Designing a minibinder against a Pseudoxanthomonas thioredoxin family protein

The target is a thioredoxin family protein from Pseudoxanthomonas.

Target sequence: MKKLSSLATMLAACVFAAACSPNVQADPVQPTQTRPAPMAPDFKGIDNWINSSPKNLQDLRGKVVLVEFWTYSCINCVRVMPHVKQWHAKYKDQGLVVIGVHTPEYGYEKKLSNLRAAVQRLGITYPVAQDNGYETWNAYGNRYWPAMYLIDQQGRIVYQHFGEGQYEETEAMIRTLLSSGSVSQRPATSR

Starting binder sequence: PLSDEEVIRRFMEAMREFMPPEVARQIRALSPEGRRRFAEFVREFMEPGPGGLRLDDFQSEEIMRLFMEDFERDFAEFLRRLRQ

A model of the two together, with the target as the first chain:
């Protein structure tokens, strides 16, 4: 048995013994099982914004928005992050806005100084919204870390992916949405 | 519902291999009121989020290092507030 497996089990189980939920893993769920909402919920109850002023989806009309639910102690989120950072860098000048909604997995992740340190260490330059109250998570009906939602220029959720993987498909959807916005000629709008 | 001392005991047991000896000493030296407040600190520090507990994250050495950095920083702040 690897040392890390034994320690992880002891750590979580020892503090919350009354809640016997030892290893509920959320398997990646393909988009075909999740119905896109007509309009994406806005960001609700955000405690702090990092790397930007506060955002709302109404002001982002005309942009393609990638909303990623994550937390910095989530190994699957850390593994996905190079792809998200790459898409941000590659497409931000073409009308993609990436917003990392940080919804804590554990209480220690709620502390702003800890989150700021993690953002800096991970080299995240896109906006991060601190969702300590879980209001944005709950508004999306989200159940997984990581989870990605692509929002078109009209504010509708048109694609979603949960967990690691499907990076080529996600990027193809980004390009498709941006091409549609290019036809409308709205890349310079602030919305 | 776990008592304050049971929360502390379980946390210390789970952290035994990672807990710096000086930090363990500081926790053992807490007054009864300090220990009550430390139990509350532990409960808040480990409060599960909306997706439940995800134990497989702690199978990663990288995640464990980040966890320990956060704990030691937050505990140092806890001690400063306790003295005020």
């Amino acid at each position: 048995m690897k040392k890390l497996s034994s320690l992880a089990t002891m750590l979580a189980a020892c503090v919350f013994a009354a809640a016997c939920s030892p290893n509920v893993q959320a398997d990646p769920v393909q988009p075909t099982q999740t119905r896109p909402a007509p309009m994406a919920p806005d960001f609700k109850g955000i405690d702090n914004w990092i790397n930007s002023s506060p955002k709302n989806l109404q002001d982002l009309r005309g942009k393609v928005v990638l909303v990623e639910f994550w937390t910095y102690s989530c190994i699957n989120c850390v593994r996905v992050m190079p792809h998200v950072k790459q898409w941000h860098a590659k497409y931000k000048d073409q009308g993609l806005v990436v917003i990392g909604v940080h919804t804590p997995e554990y209480g220690y992740e709620k502390k702003l100084s800890n989150l700021r340190a993690a953002v800096q260490r991970l080299g995240i330059t896109y906006p991060v919204a601190q969702d300590n109250g879980y209001e944005t998570w709950n508004a999306y009906g989200n159940r997984y870390w990581p989870a990605m939602y692509l929002i078109d220029q009209q504010g509708r959720i048109v694609y979603q992916h949960f967990g690691e993987g499907q990076y080529e498909e996600t990027e193809a959807m980004i390009r498709t949405l941006l091409s549609s916005g290019s036809v409308s000629q709205r890349p310079a709008t602030s919305r | 519902p776990l008592s304050d001392e049971e929360v502390i005991r379980r946390f210390m047991e789970a952290m035994r291999e990672f807990m710096p000896p000086e930090v363990a000493r500081q926790i053992r030296a807490l007054s009864p009121e300090g220990r009550r407040r430390f139990a509350e600190f532990v409960r808040e520090f480990m409060e599960p989020g909306p997706g439940g507990l995800r134990l497989d994250d702690f199978q990663s050495e990288e995640i464990m290092r980040l966890f320990m950095e956060d704990f030691e920083r937050d505990f140092a702040e806890f001690l400063r507030r306790l003295r005020q």

All structures and outcomes here are computed predictions, not experimental measurements.

1. Phe45, in the binder's third helix, rests on the target's Tyr108 and makes backbone hydrogen bonds with Gly107 and Tyr108. Does tryptophan in place of Phe45 favour or disfavour predicted binding? Result: It disfavours binding, so the starting design remains the current lead. The variant cannot be placed on the target with confidence. The larger ring may be hard to accommodate beside the paired backbones.

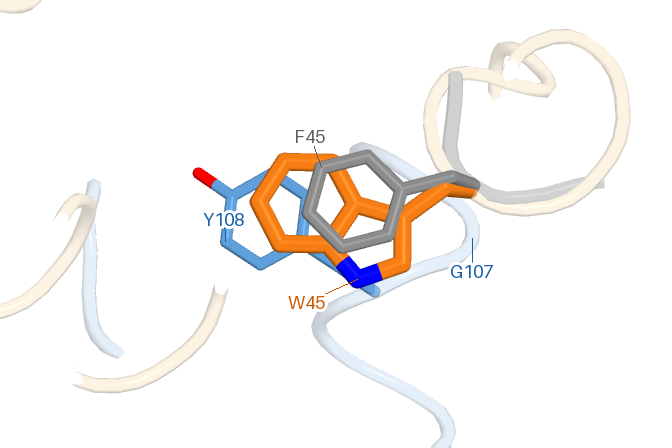
Tryptophan in place of Phe45 near the target's Gly107 and Tyr108, with the old side chain gray, the new one orange and target residues blue. Dashes in these pictures mark polar contacts in a single prediction; the description keeps to bonds found in a majority of the models.

2. Asp57, in the loop after that helix, touches the target's Cys74, hydrogen bonds to the Ile75 backbone and lies near the similarly charged Glu105. Does serine in place of Asp57 impair predicted binding? Result: No, binding is left about intact, and the edit is not kept. Serine hydrogen bonds to the backbone of the target's Ser73 and Ile75 and touches Cys74 and Ile75. A small hydroxyl seems an adequate substitute, and removing the charge clash brings no evident benefit.

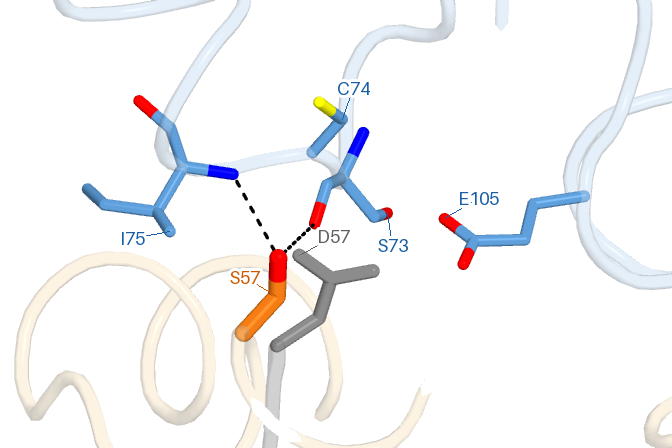
Serine in place of Asp57, with the target's Ser73, Cys74, Ile75 and Glu105.

3. In the same loop, Leu55 grazes the target's Ala8, Thr9, Ala12 and Tyr106, while Phe58 lies against Ala8 and Tyr106. Do prolines in place of Leu55 and Phe58 undermine what the current lead is predicted to do well? Result: Yes, severely, and both are discarded. No reliable binding arrangement emerges. Proline restricts the backbone and lacks an amide hydrogen, so the loop may lose its shape as well as an aromatic contact. Neither edit can be blamed individually.

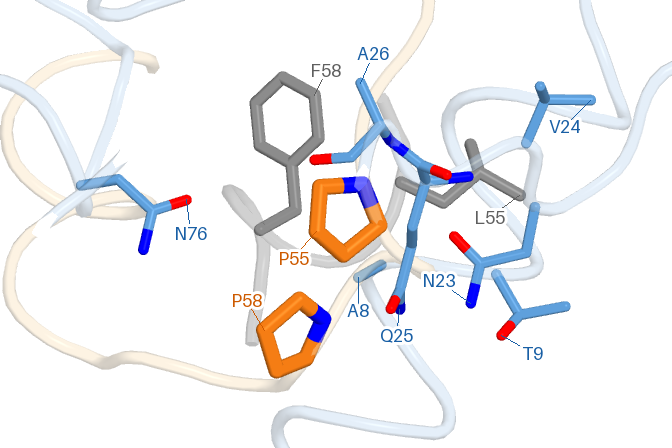
Prolines in place of Leu55 and Phe58, laid onto the earlier design's pose, with target residues including Ala8, Thr9 and Asn76.

4. Ile63, in the binder's fourth helix, sits against the target's Ser73 and Ile75. Is binding predicted to be tighter or looser with serine in place of Ile63? Result: Tighter, and this variant becomes the current lead. Serine makes no lasting target contact. Elsewhere, binder Arg10 gains a hydrogen bond to the target's Cys14 backbone and Arg54 gains a backbone hydrogen bond to Glu105, while Asp57 leaves Cys74. The benefit is probably indirect, with a smaller side chain letting other parts settle.

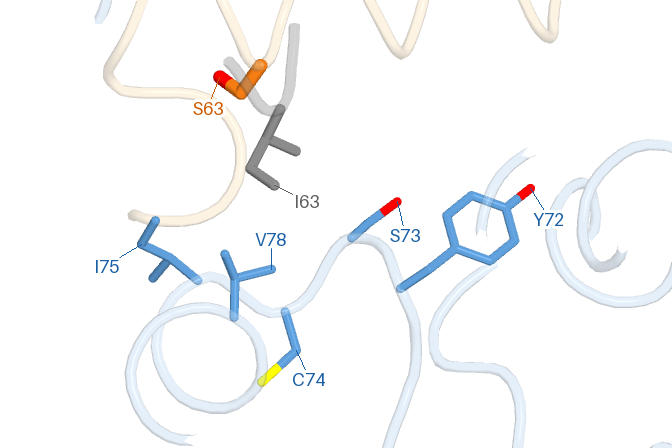
Serine in place of Ile63, with target residues including Ser73, Cys74 and Ile75.

5. With Ser63 present, binder Phe45 still rests on the target's Tyr108 and pairs its backbone with Gly107 and Tyr108. Would tryptophan in place of Phe45 now be a gain or a loss for predicted binding? Result: A large loss, so phenylalanine stays. Tryptophan keeps the local contacts, but the loop rearranges. Binder Leu53 leaves the target's Tyr106 for Arg143, Tyr144 and Trp145, and Arg54 loses its hydrogen bonds to Asn76 and Glu105. The extra bulk may exact its cost by disturbing the loop.

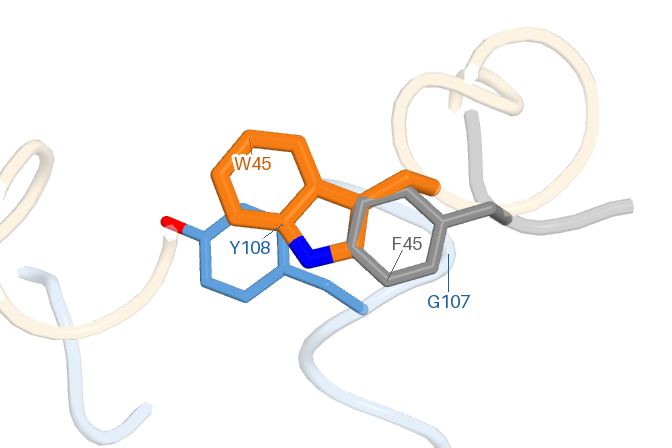
Tryptophan in place of Phe45, with the target's Gly107 and Tyr108.

6. On the fourth helix, Asp70 hydrogen bonds to the target's Tyr72 and touches Tyr108 and Asn114, while Asp74 touches Lys111 and hydrogen bonds to Asn114. Do glutamine in place of Asp70 and serine in place of Asp74 favour or disfavour predicted binding? Result: They strongly disfavour it and are dropped. The model finds no dependable placement. Changing both reach and charge may disrupt this polar patch, though the two effects cannot be separated.

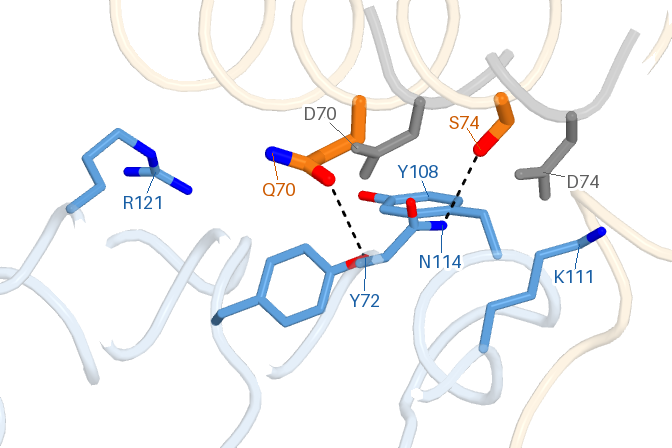
Glutamine in place of Asp70 and serine in place of Asp74, with the target's Tyr72, Tyr108, Lys111, Asn114 and Arg121.

7. Leu66, also on the fourth helix, leans against the target's Arg121. Does methionine in place of Leu66 impair predicted binding? Result: Yes, badly, and leucine is retained. Methionine still touches Arg121, while binder Leu55 and Asp57 pick up contacts with the target's Ala12 and Cys74. These contacts do not explain the decline. Branched leucine may simply fit better than a more flexible chain.

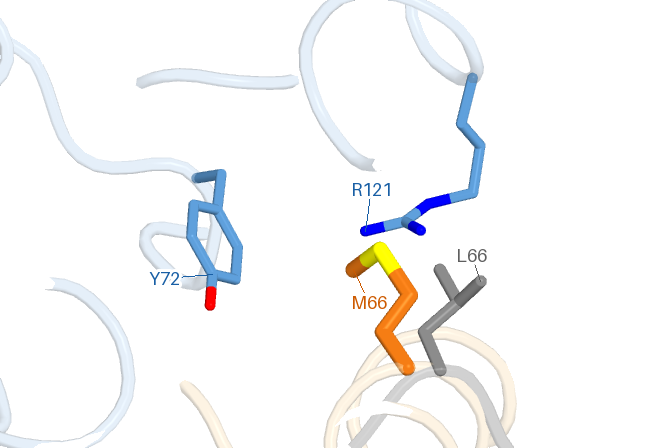
Methionine in place of Leu66, with the target's Tyr72 and Arg121.

8. In the binder's loop, Leu53 lies against the target's Ala12 and Tyr106, and Gln59 touches Ser5. Do glutamate in place of Leu53 and asparagine in place of Gln59 undermine the current lead's predicted binding? Result: Yes, greatly, and neither is kept. The binder shifts: Glu53 pairs its backbone with the target's Arg143 and Trp145, and Asn59 touches Leu4. Binder Arg54 finds new polar partners, but Arg10 and Phe11 lose the target's Cys14 and Leu11. A charge may be unwelcome beside Ala12 and Tyr106, although Asn59 could also contribute.

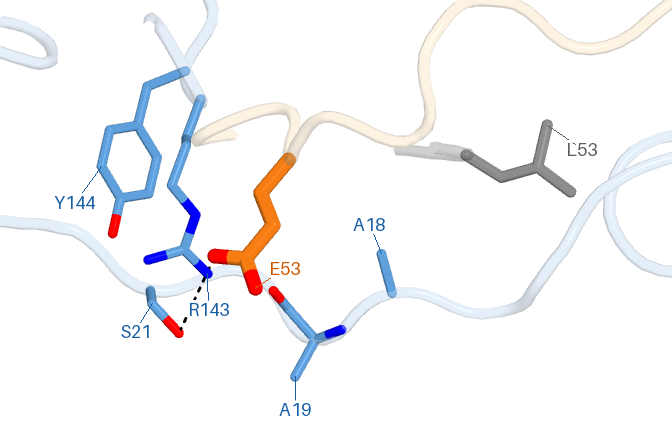
Glutamate in place of Leu53, with the old binder laid onto the new pose and target residues including Arg143 and Tyr144.

9. Binder Asp57 now touches the target's Ser73 and hydrogen bonds to the Ile75 backbone near Glu105, while Asp74 meets Lys111 and Asn114. Is predicted binding tighter or looser with serine in place of Asp57 and glutamate in place of Asp74? Result: Much looser, so the current lead stands. The variant has no trustworthy docked position. Ser57 was harmless earlier, which casts suspicion on the longer acid at 74, but that test preceded Ser63 and cannot settle the matter.

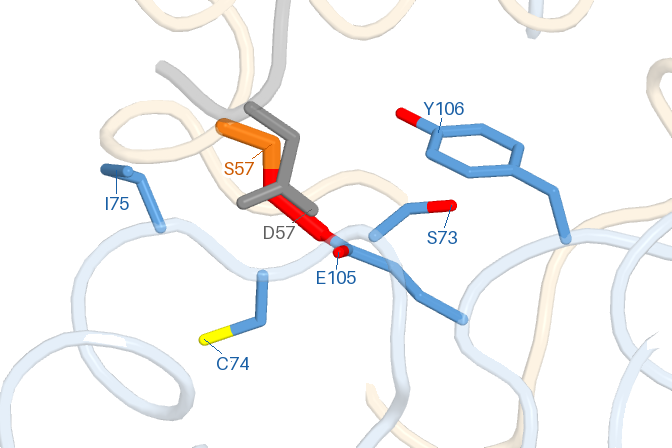
Serine in place of Asp57, with the target's Ser73, Cys74, Ile75, Glu105 and Tyr106.

10. Binder Leu53 still sits against the target's Ala12 and Tyr106. Would histidine in place of Leu53, alone, be a gain or a loss for predicted binding? Result: A large loss, and it is set aside. How the variant would sit on the target is uncertain. A rigid, polar ring may be the wrong shape for the space beside Tyr106.

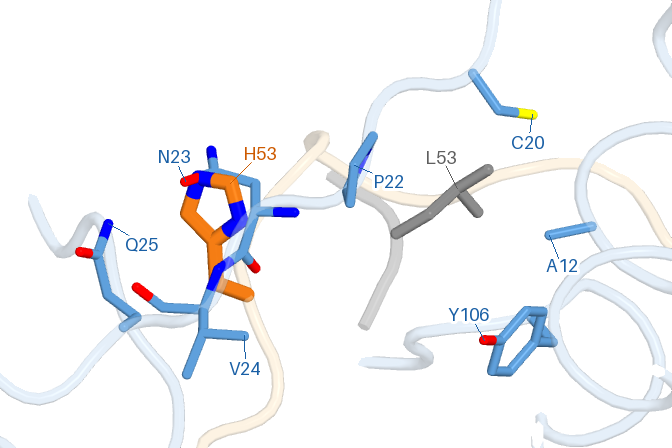
Histidine in place of Leu53, laid onto the earlier design's pose, with target residues including Ala12, Pro22 and Tyr106.

11. Glu44, in the third helix, only brushes the target's Gly107 and Tyr108. Does alanine in place of Glu44 favour or disfavour predicted binding? Result: It does neither, and the current lead is unchanged. Alanine brushes the same residues. Binder Asp57 regains the target's Cys74, and Arg54 loses a backbone hydrogen bond to Tyr106. The glutamate side chain apparently contributes little, despite being next to Phe45.

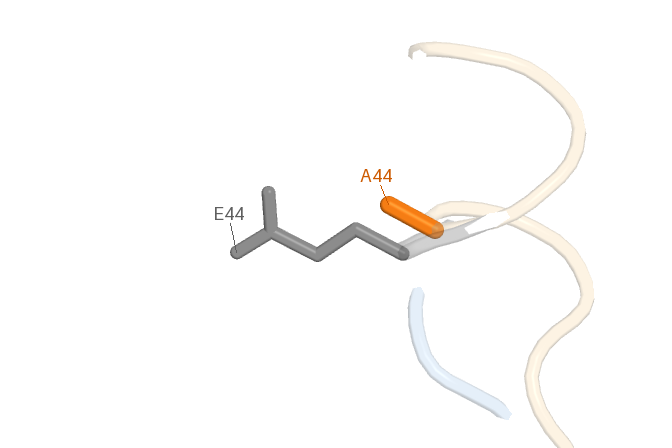
Alanine in place of Glu44, with no target residue near enough to draw.

12. In the current lead, loop residue Leu55 touches the target's Pro22. Does aspartate in place of Leu55 impair predicted binding? Result: No, it improves binding, and Asp55 joins Ser63 in the current lead. Aspartate only skims the target's Ser5 and Thr9, but binder Asp57 now touches and hydrogen bonds to Tyr106. Some contacts go, including binder Met46 with the target's Phe16 and Arg54's backbone bond to Tyr106. A residue comfortable in water may free the loop to settle more favourably.

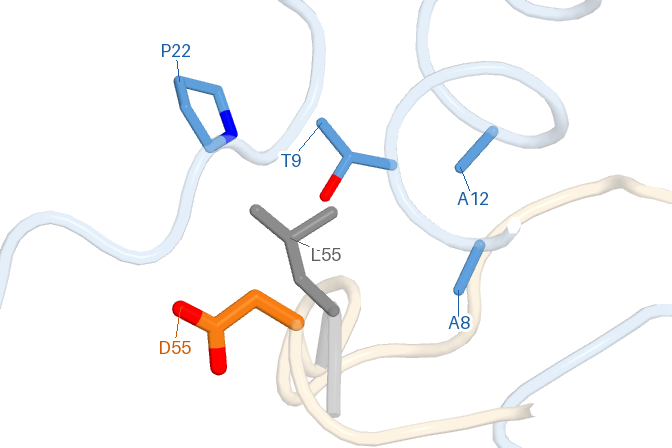
Aspartate in place of Leu55, with the target's Ala8, Thr9, Ala12 and Pro22.

13. Ala14, in the binder's first helix, has no consistent target contact, while Asp57 hydrogen bonds to the target's Tyr106 near Glu105. Do glutamate in place of Ala14 and histidine in place of Asp57 undermine the current lead's predicted binding? Result: Yes, by a wide margin, and both are rejected. Glu14 reaches the target's Lys3 and Leu4, and His57 hydrogen bonds to Glu105 and Tyr108 while touching Ser73 and Tyr106. These seemingly favourable contacts leave the outcome unexplained. Either larger side chain might crowd the interface.

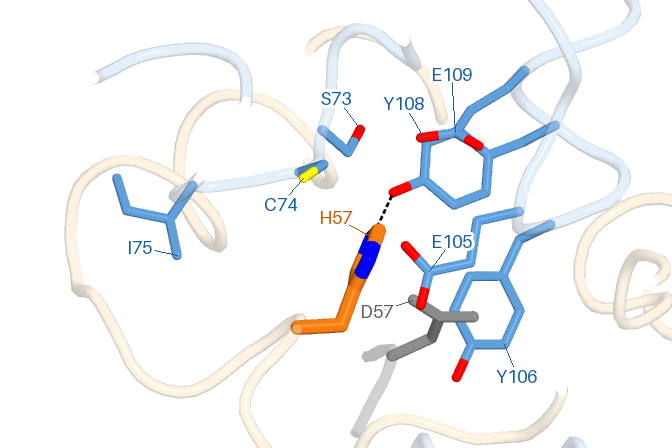
Histidine in place of Asp57, with target residues including Ser73, Glu105, Tyr106 and Tyr108.

14. Binder Leu53 rests on the target's Tyr106, and Asp74 forms a salt bridge with Lys111 and a hydrogen bond with Asn114. Is predicted binding tighter or looser with threonine in place of Leu53 and methionine in place of Asp74? Result: Tighter, and both enter the current lead. Thr53 keeps Tyr106 and adds hydrogen bonds to the target's Thr9 and the Ser5 backbone. Met74 trades the polar bonds for packing against Tyr108 and Lys111, and binder Pro48 gains the target's Ala8. Compact threonine may fit where glutamate and histidine did not, and methionine may offer a nonpolar surface that serine and glutamate could not. The credit cannot be divided.

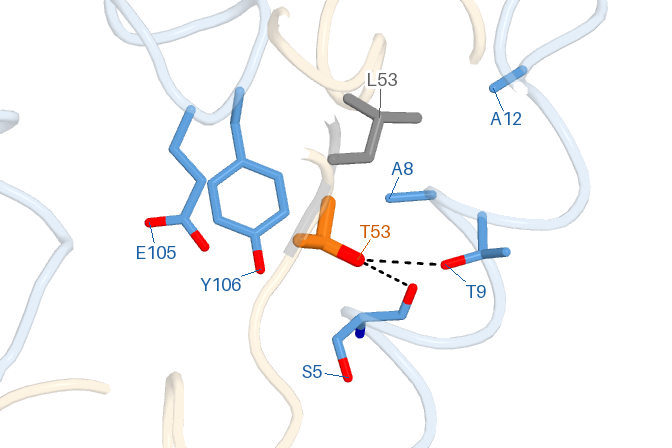
Threonine in place of Leu53, with target residues including Ser5, Thr9 and Tyr106.

15. Binder Phe45 rests on the target's Tyr108 and pairs with the Gly107 and Tyr108 backbone, while Asp70 hydrogen bonds to Tyr72 and touches Tyr108 and Asn114. Would isoleucine in place of Phe45 and glutamate in place of Asp70 be a gain or a loss for predicted binding? Result: A large loss, and neither carries forward. Ile45 keeps the local contacts, and Glu70 keeps Tyr72 while exchanging Asn114 for a salt bridge with the target's Arg121. The binder moves, however, and its Phe11 and Ala14 lose the target's Leu4. The longer acid or the missing ring could be responsible.

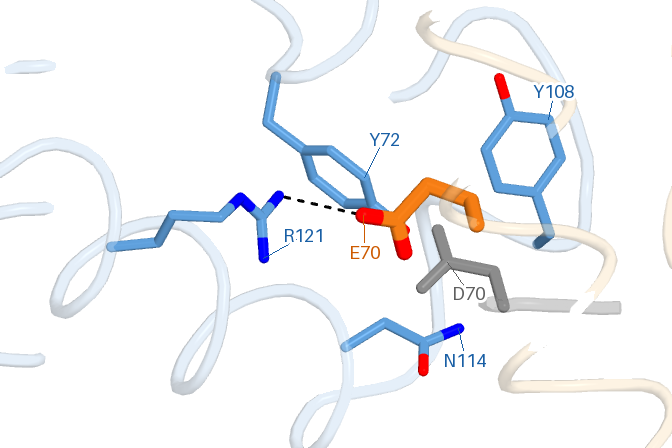
Glutamate in place of Asp70, with the target's Tyr72, Tyr108, Asn114 and Arg121.

16. Val42, within the third helix, lightly touches the target's Leu7 and Leu11. Does proline in place of Val42 favour or disfavour predicted binding? Result: It strongly disfavours it, and valine stays. The binder repositions, leaving Pro42 just within reach of the target's Cys14 and Val15. Binder Phe18 gains the target's Leu4, but Phe11 loses it, and Arg10 loses Leu7 and Met10. Proline interrupts helical hydrogen bonding and probably distorts the helix that presents Phe45.

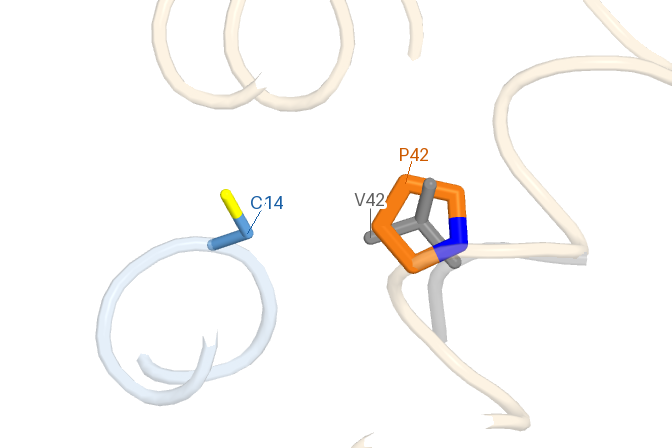
Proline in place of Val42, with the old binder laid onto the new pose and the target's Cys14 drawn.

The best design overall is variant 14, carrying Thr53, Asp55, Ser63 and Met74. It is predicted to bind far better than the starting design, with a confidently modelled interface.

Final binder sequence: PLSDEEVIRRFMEAMREFMPPEVARQIRALSPEGRRRFAEFVREFMEPGPGGTRDDDFQSEESMRLFMEDFERMFAEFLRRLRQ

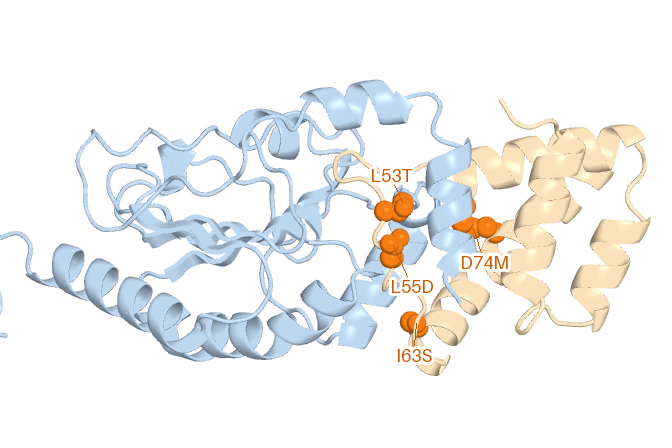
The final complex, with the target pale blue, the binder pale orange and side chains that differ from the start as orange spheres.

The predictions favour a binder whose backbone pairs with the target's Glu105, Gly107 and Tyr108, here through Phe45, Glu47 and Gly49. Around this, binder Pro50 sits against the target's Tyr134, Trp137 and Trp145, Glu47 forms a salt bridge with Lys110, and Arg54 hydrogen bonds to Asn76. Nonpolar binder residues, including Phe11, Met46, Phe58 and Phe67, cover the target's Leu4. Apart from Phe45, none of these was changed on its own, so their importance is inferred from their contacts.

Among the binder positions varied, the predictions favour phenylalanine at 45, leucine at 66 and small polar residues at 55 and 63. Short aspartate at 70, and threonine at 53 together with methionine at 74, are also favoured, though that evidence comes from paired edits. Position 44 tolerates alanine, and 57 tolerated serine in the starting design. The predictions argue against tryptophan at 45, histidine at 53, and proline at 42 or at 55 and 58 together. They also warn against trusting a new hydrogen bond or salt bridge without checking how the rest of the binder sits.